User: The target is a CBM2 domain-containing protein from Micromonospora. The site mixes small nonpolar side chains and exposed backbone with a few charged groups. How can a nanobody cover such a surface while satisfying the polar groups it takes out of water?

Target: MLTASYRLQSADADSIQAELVVRNGTGGPIEWQLDLAFSAEVTGLRASSGPGVSVSIKGGGRYLLSGSKPLAAGVTQTVQLRVSRTGGGDYPLGCVLNGSPCGTG

Starting nanobody: QVQLQESGGGLVQAGGSLRLSCAASGTISFIYLMGWYRQAPGKEREFVATIIYFGSTKYADSVKGRFTISRDNAKNTVYLQMNSLKPEDTAVYYCAVQLSWSNPRLYWGQGTQVTVSS

Predicted starting complex, target first:
């Protein structure tokens, strides 16, 4: 099963640092896309990961993240997130990985 | 803090159609998941259909191909188009919402009666 979790590392009034942990528990390599929805008070998101990750801005605090290459079977990719904001909560309002809800964590 | 108002229920002959609506109001900045559940007399409440903010839908096997869920995010409203209705679909239909992915709490409407006669 392909899964993702959002781990809060720290939060200030104007920023959030968090990790997305994407685990490929399937039997083969898989491309992954992750929709994140924060409140509209989120003004920016930066993501980095050693294997590579790209970010598409969808507007209104919504971002689409994609791994730069297929994630090999049994492998975990950790994505470092830095979120800029003027308000809102520290957790995403929506988190969807390849069409399925992210895990809670 | 969240109030849900279902509408569109009623009496219909088998094979007919109904469209349910549920409008959410109150202090709401985002609704992650909206859905429909139903409860027939003497039975437990059962899942019918859900739709998340990004458009992904899920259906109970008993309604696949006959029911279609949709939502209007600007109106905070969810719809259930029910076609090819059967007497077995007779139940009180409840609207449910989950405000955010990170909080699994469901808020419930008061329900609307759907009665399908043969």
């Amino acid at each position: 099963m392909l899964t993702a979790s959002y781990r809060l590392q720290s939060a200030d009034a104007d920023s959030i640092q968090a990790e997305l942990v994407v685990r490929n528990g399937t039997g083969g390599p898989i491309e992954w896309q992750l929709d994140l929805a924060f409140s509209a008070e989120v003004t920016g998101l930066r993501a980095s990961s050693g294997p590579g990750v790209s970010v598409s801005i969808k507007g209104g605090g919504r971002y689409l993240l994609s791994g730069s290459k297929p994630l090999a079977a049994g492998v975990t990719q950790t994505v470092q997130l830095r979120v800029s904001r003027t308000g809102g909560g520290d957790y995403p309002l929506g988190c969807v990985l390849n069409g399925s809800p992210c895990g809670t964590g | 803090q969240v109030q849900l108002q279902e509408s569109g229920g009623g009496l219909v002959q088998a094979g007919g159609s109904l469209r349910l609506s549920c409008a959410a109001s109150g202090t709401i900045s985002f609704i992650y998941l909206m859905g429909w559940y139903r409860q027939a007399p003497g039975k437990e409440r059962e899942f019918v259909a859900t739709i998340i903010y990004f458009g992904s839908t899920k259906y109970a096997d008993s309604v696949k191909g006959r029911f279609t869920i949709s939502r209007d995010n600007a109106k905070n409203t969810v719809y259930l188009q029910m076609n090819s209705l059967k007497p077995e679909d007779t139940a009180v239909y409840y609207c449910a919402v989950q405000l955010s992915w990170s909080n699994p709490r469901l808020y419930w409407g008061q329900g609307t009666q759907v009665t399908v006669s043969s």

Advisor: We can compare each candidate with the parent sequence, meaning the best design so far. All structures and binding effects here come from computation, and only experiments could confirm them. Numbering runs sequentially along each chain, not by an antibody scheme.

Initially, the binder's CDR1 residues F30 and Y32 lie over target A37, L93 and G94. CDR2 meets target D35, R62, V96 and G99. In CDR3, W101 rests against target Y6, P92, G94, C95 and C102.

User: What happens with Y to F at binder position 32 and F to H at 54?

Advisor: This candidate scores above the start and becomes the parent sequence. Without the hydroxyl, F32 keeps target G94 and adds V96 and P101, while H54 keeps V96 but gives up D35 and R62. Broader nonpolar packing may help, though neither swap is tested alone.

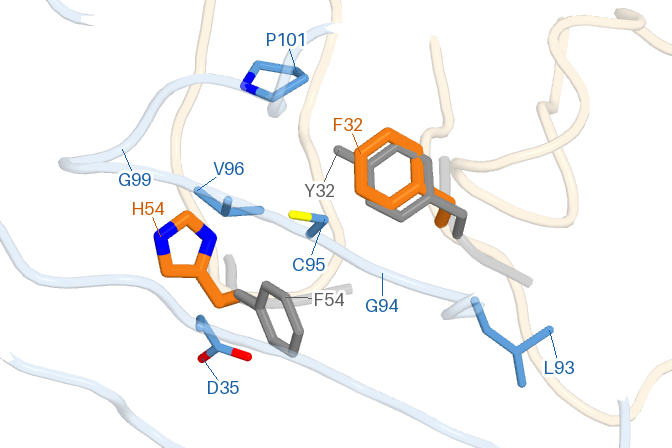
The swaps to F32 and H54, with old side chains gray, new ones orange, and target residues including D35, V96 and P101 blue. Each close-up shows one of several predicted models, with close polar atoms joined by dashes; some don't hold up in repeat predictions, and the text doesn't count them.

User: And F to I at position 30, with S to A at 56?

Advisor: Predicted affinity is far lower, and no reliable pose emerges. F30 covers target A37, L93 and G94, and S56 hydrogen-bonds to the target's G99 backbone. Losing either the ring or the hydroxyl could matter.

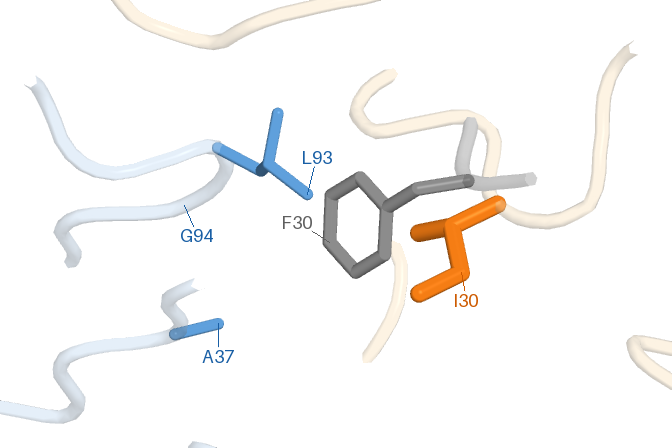
The swap to I30, overlaid on the parent pose near target A37, L93 and G94.

User: What about S to R at position 100?

Advisor: It scores below the parent sequence. Serine sits against target L93, which arginine only grazes, suggesting a poor fit for a long, charged chain. Binder W101 also trades its hydrogen bond to target C102 for one to the P92 backbone.

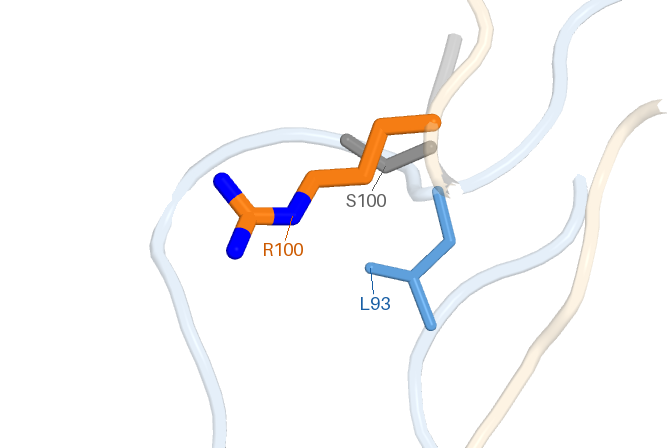
The swap to R100 beside target L93.

User: S to E at position 56, and W to L at 101?

Advisor: Predicted affinity is lower. E56 touches target G99 without the hydrogen bond. L101 keeps the backbone pairing with target L93, but tryptophan's broad packing shrinks to C95 alone and the bond to C102 disappears. Leucine seems too small here, though both swaps may contribute.

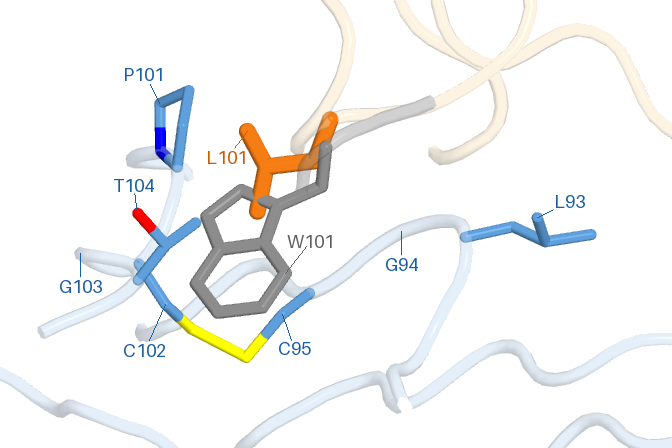
The swap to L101 near target L93, C95 and C102.

User: How about Y to N at position 53 with W to Y at 101?

Advisor: The pair scores far below the parent sequence and cannot be placed with confidence. Y53 hydrogen-bonds to target D35 and covers A37, R62, G94 and V96, so shrinking it alongside W101 probably removes too much packing.

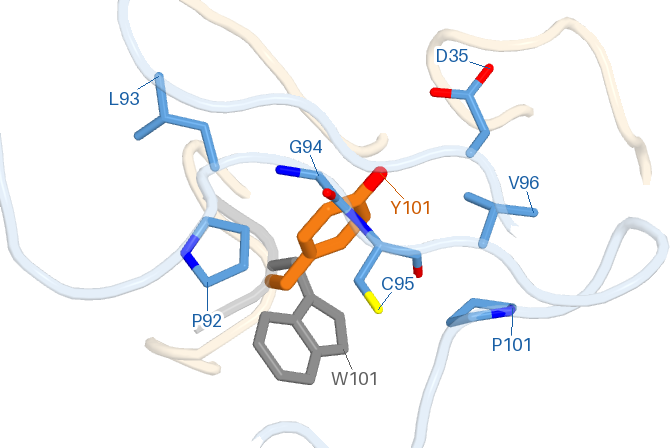
The swap to Y101, overlaid on the parent pose near target P92, L93 and C95.

User: What does I to Y at position 52 do?

Advisor: Predicted affinity is higher, and the swap carries forward. Isoleucine touches target V96, whereas tyrosine reaches P101, and binder K58 gains a hydrogen bond to target S100. Aromatic faces pack well on proline rings, which may explain the gain.

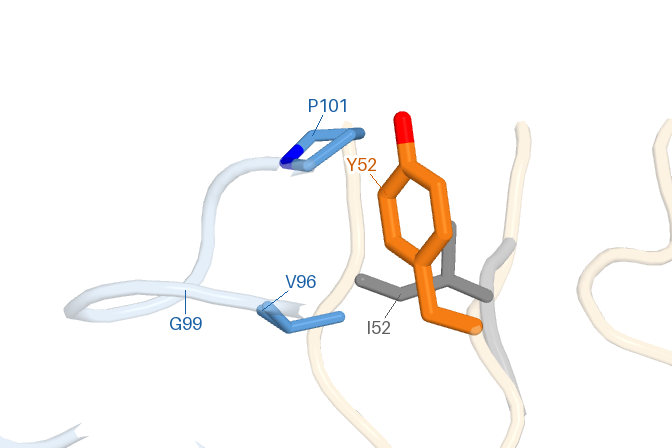
The swap to Y52 near target V96, G99 and P101.

User: And K to R at position 58?

Advisor: It scores far below the new parent sequence. Lysine's bond to target S100 goes, arginine finds no lasting partner, and the binder shifts, losing the bond from S56 to target G99. The charge is unchanged, so arginine's broader tip may be responsible.

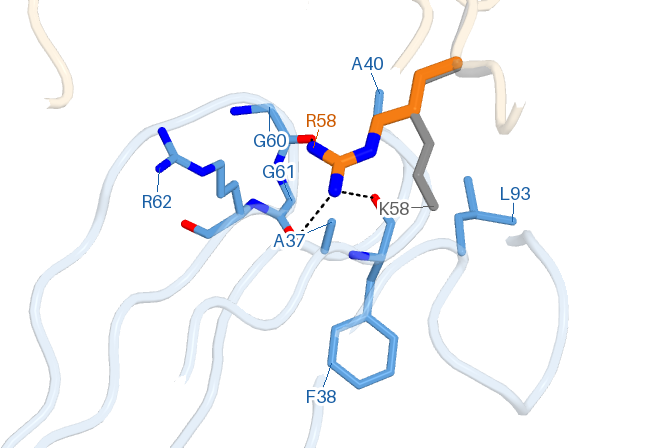
The swap to R58, with the parent overlaid on the new pose, near target A37, F38 and R62.

User: Y to W at position 53, plus H to N at 54?

Advisor: This candidate scores above the parent sequence and replaces it. W53 gives up tyrosine's hydrogen bonds to target D35 and its R62 contact, but adds C95. N54 keeps histidine's contacts with target D35 and V96 and adds a hydrogen bond to D35. The pair may divide packing and polar duties well enough to offset binder S56 losing its bond to target G99.

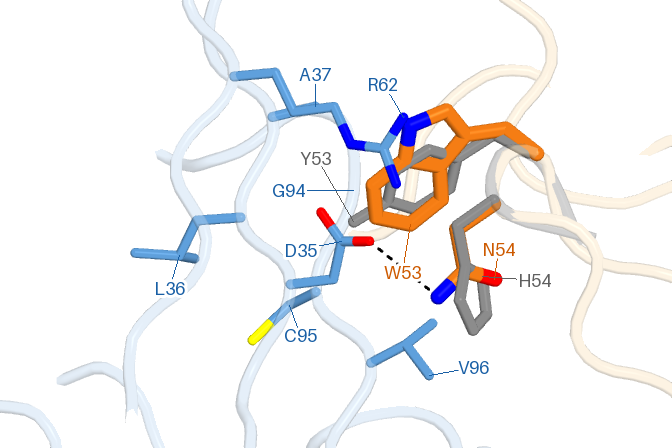
The swaps to W53 and N54 near target D35, C95 and V96.

User: What about F to H at position 30 and S to T at 102?

Advisor: Predicted affinity is lower. H30 holds target L93 but loses A37 and G94, while T102 touches target Y91 as serine does. A smaller, polar ring may suit that nonpolar patch less, although the swaps are not separated.

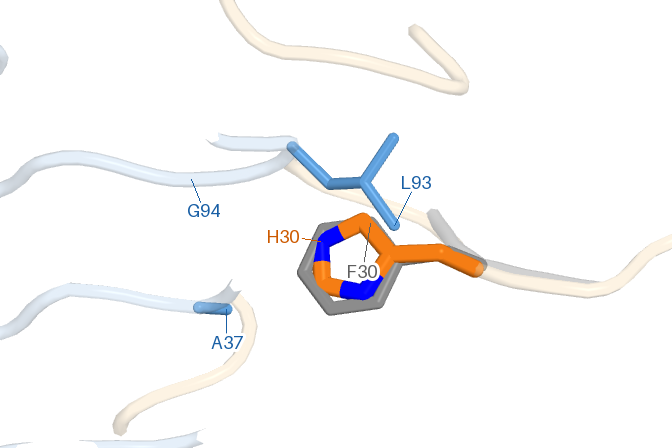
The swap to H30 near target A37, L93 and G94.

User: F to M at position 30, with F to L at 32?

Advisor: Together they score far below the parent sequence, with no dependable pose. The two rings span target A37, L93, G94, V96 and P101. Both replacements are hydrophobic, so shape probably matters too.

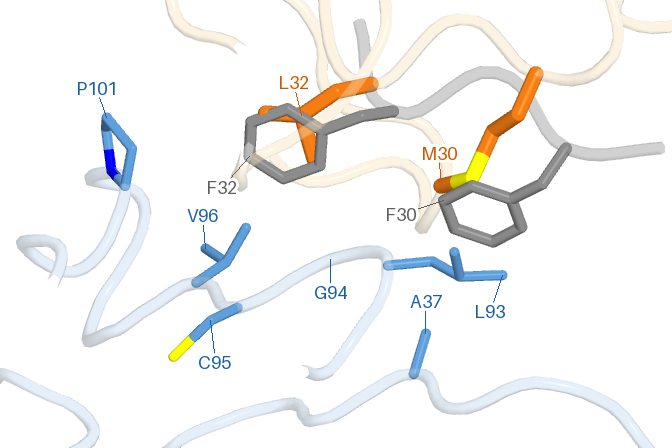
The swaps to M30 and L32 near target A37, G94 and V96.

User: And N to F at position 54 with W to F at 101?

Advisor: Predicted affinity is much lower, and the binder's placement is uncertain. Phenylalanine's side chain can reproduce neither N54's hydrogen bond to target D35 nor W101's to the target C102 backbone. Either loss could contribute.

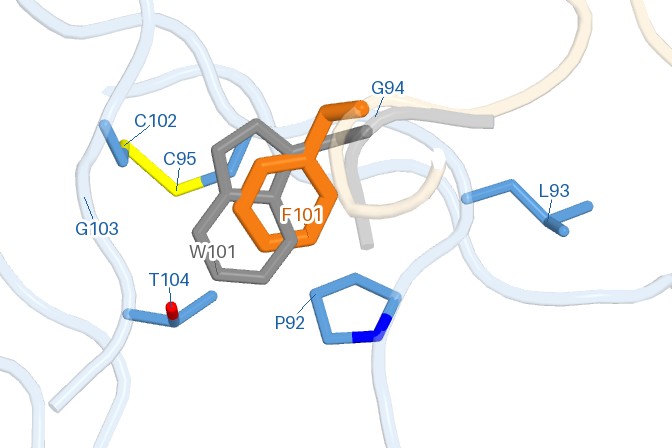
The swap to F101 near target P92, C95 and C102.

User: Y to E at position 52, and S to G at 100?

Advisor: This scores far below the parent sequence and docks differently. E52 has no stable contact in place of tyrosine's with target V96 and P101. G100 leaves target L93 and merely brushes D35 and V96. Charge on a nonpolar patch or a looser CDR3 might be the cause.

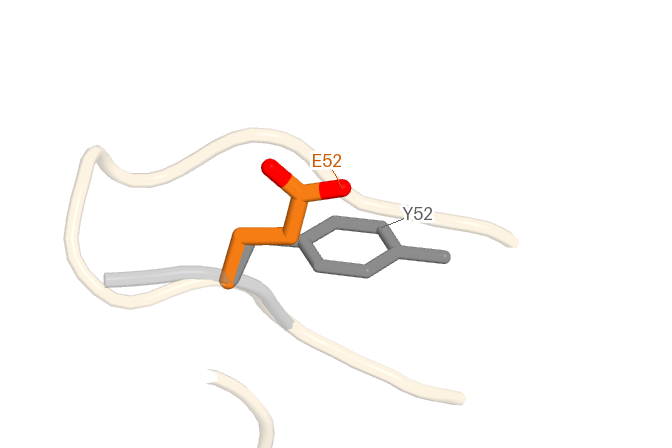
The swap to E52, with the parent overlaid on the new pose and no target residue close enough to draw.

User: What does F to Y at position 30 do?

Advisor: Predicted affinity is far lower. Both rings touch target A37, L93 and G94, so the contacts do not explain it. Burying an unpaired hydroxyl is one possibility.

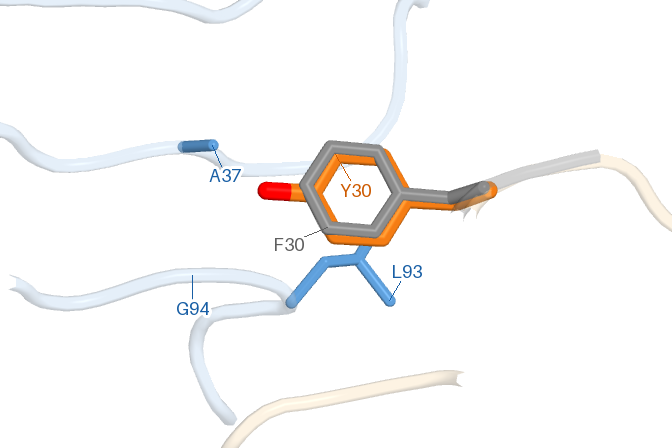
The swap to Y30 near target A37, L93 and G94.

User: And N to K at position 54?

Advisor: It scores far below the parent sequence. Lysine forms a salt bridge with target D35 but leaves V96. Binder Y52 also loses target V96, and K58 loses target S100, while binder S56 and S102 gain bonds to the target backbone. Accommodating the longer chain apparently costs more than the charge pair returns.

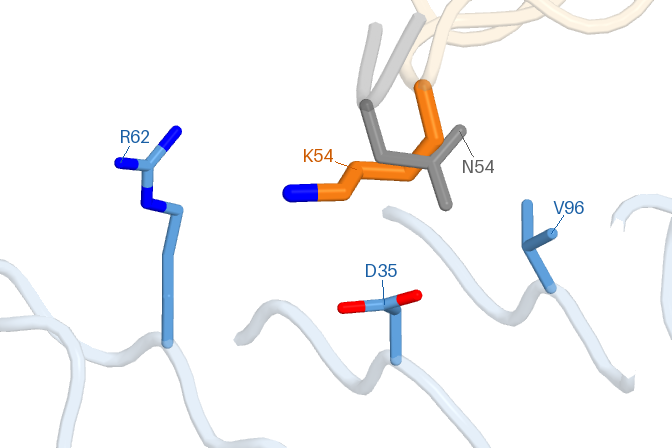
The swap to K54 near target D35, R62 and V96.

User: How about S to D at position 56 with S to G at 102?

Advisor: Predicted affinity is much lower. Position 56 moves from target G99 to P101, position 102 trades packing on target Y91 for a backbone bond with P92, and binder N54 loses target V96. Added charge or flexibility may disturb the fit.

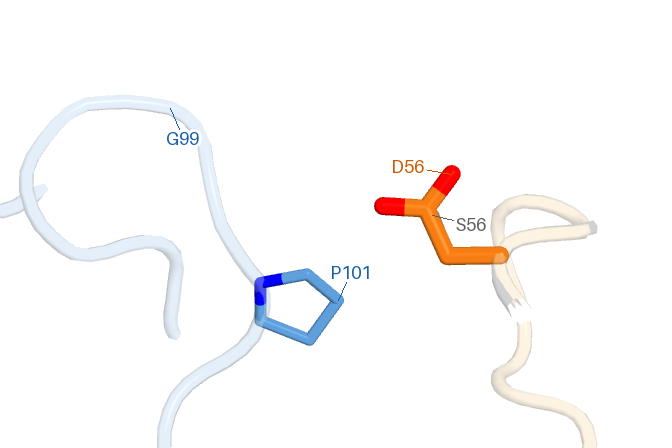
The swap to D56, with the parent overlaid on the new pose, near target G99 and P101.

User: F to L at position 30, and Y to Q at 52?

Advisor: The candidate scores far below the parent sequence and has no convincing pose. It removes the rings over target L93 and P101, plausibly weakening both patches at once.

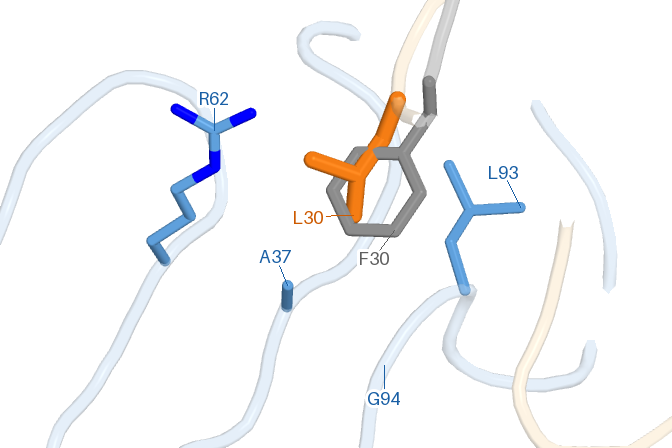
The swap to L30 near target A37, L93 and G94.

User: What about Y to I at position 52 with S to L at 100?

Advisor: Predicted affinity is far lower. I52 still meets target V96 and P101, but L100 hardly reaches target L93. Binder W53 moves from target C95 to L36, and binder N54 and K58 lose packing on target D35 and S100, respectively. The disturbance seems to spread beyond the swapped positions.

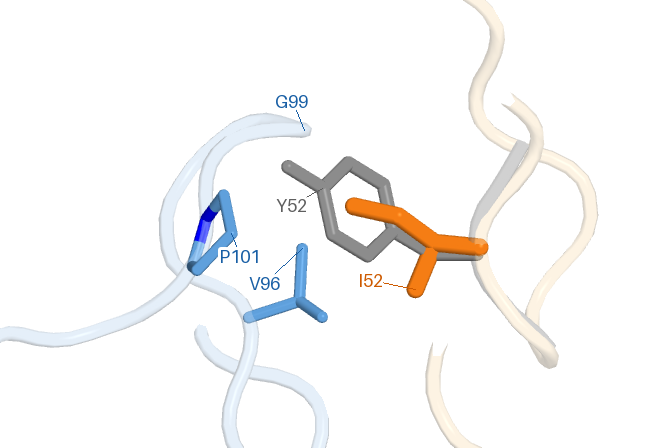
The swap to I52 near target V96, G99 and P101.

User: F to L at position 32, plus Y to F at 52?

Advisor: These score far below the parent sequence. L32 loses target V96 and P101 and only skims L93 and G94. F52 keeps tyrosine's contacts, yet binder K58 loses target S100, and N54 loses target V96. Either the missing ring or the missing hydroxyl could be responsible.

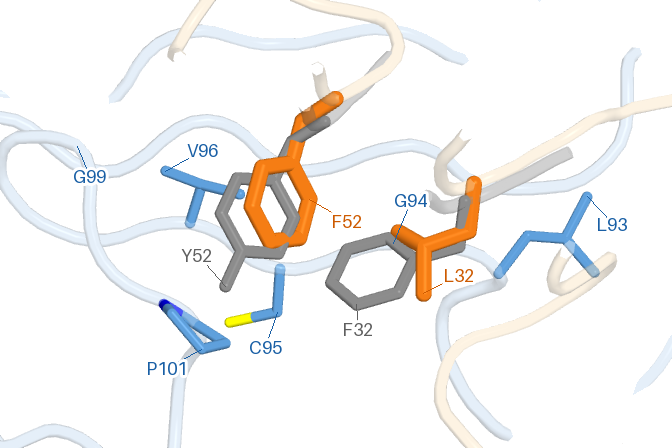
The swaps to L32 and F52 near target G94, V96 and P101.

User: And F to R at position 32?

Advisor: Predicted affinity is much lower, with no trustworthy pose. Phenylalanine's partners, target G94, V96 and P101, probably offer little compensation for burying a charge.

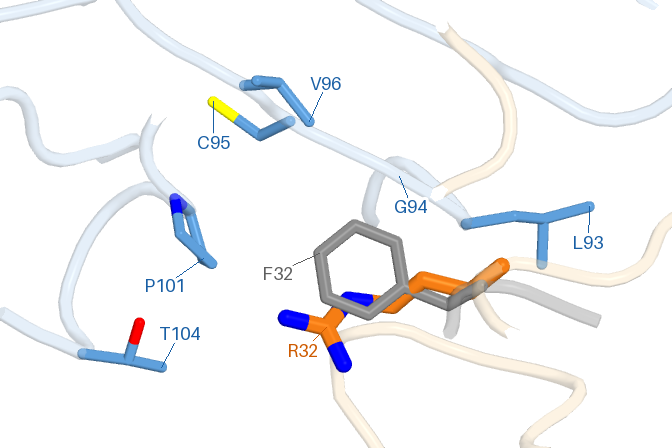
The swap to R32 near target G94, V96 and P101.

User: Which design is best overall?

Advisor: The one carrying F32, Y52, W53 and N54. It scores far above the start, with a confidently predicted interface.

Its sequence: QVQLQESGGGLVQAGGSLRLSCAASGTISFIFLMGWYRQAPGKEREFVATIYWNGSTKYADSVKGRFTISRDNAKNTVYLQMNSLKPEDTAVYYCAVQLSWSNPRLYWGQGTQVTVSS

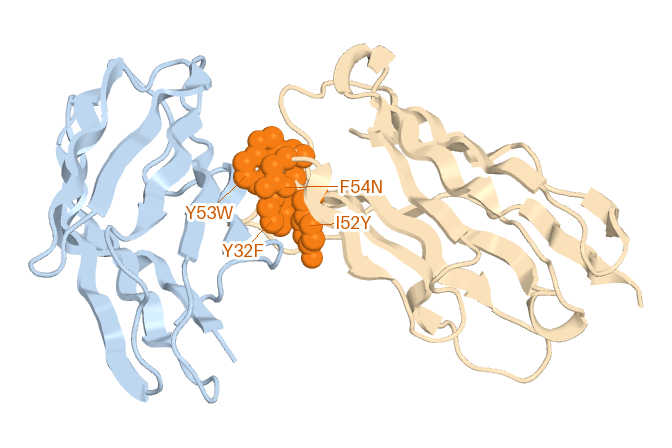
The final complex, with the target pale blue, the binder pale orange, and side chains that differ from the start as orange spheres.

User: So what does this target want from a binder?

Advisor: The predictions favor aromatic cover over target A37, L93, G94, V96 and P101, supplied by phenylalanines at binder positions 30 and 32, tyrosine at 52 and tryptophan at 53. They also favor binder W101, which combines broad packing with hydrogen bonds to the target backbone. Around these rings, binder N54 bonds to target D35 and binder K58 to target S100, while serines remain preferred at binder positions 56, 100 and 102.

Single swaps argue against tyrosine at 30, lysine at 54, and arginine at 32, 58 or 100. Paired swaps suggest, less directly, avoiding smaller or nonaromatic replacements for the rings, and acids at 52 or 56.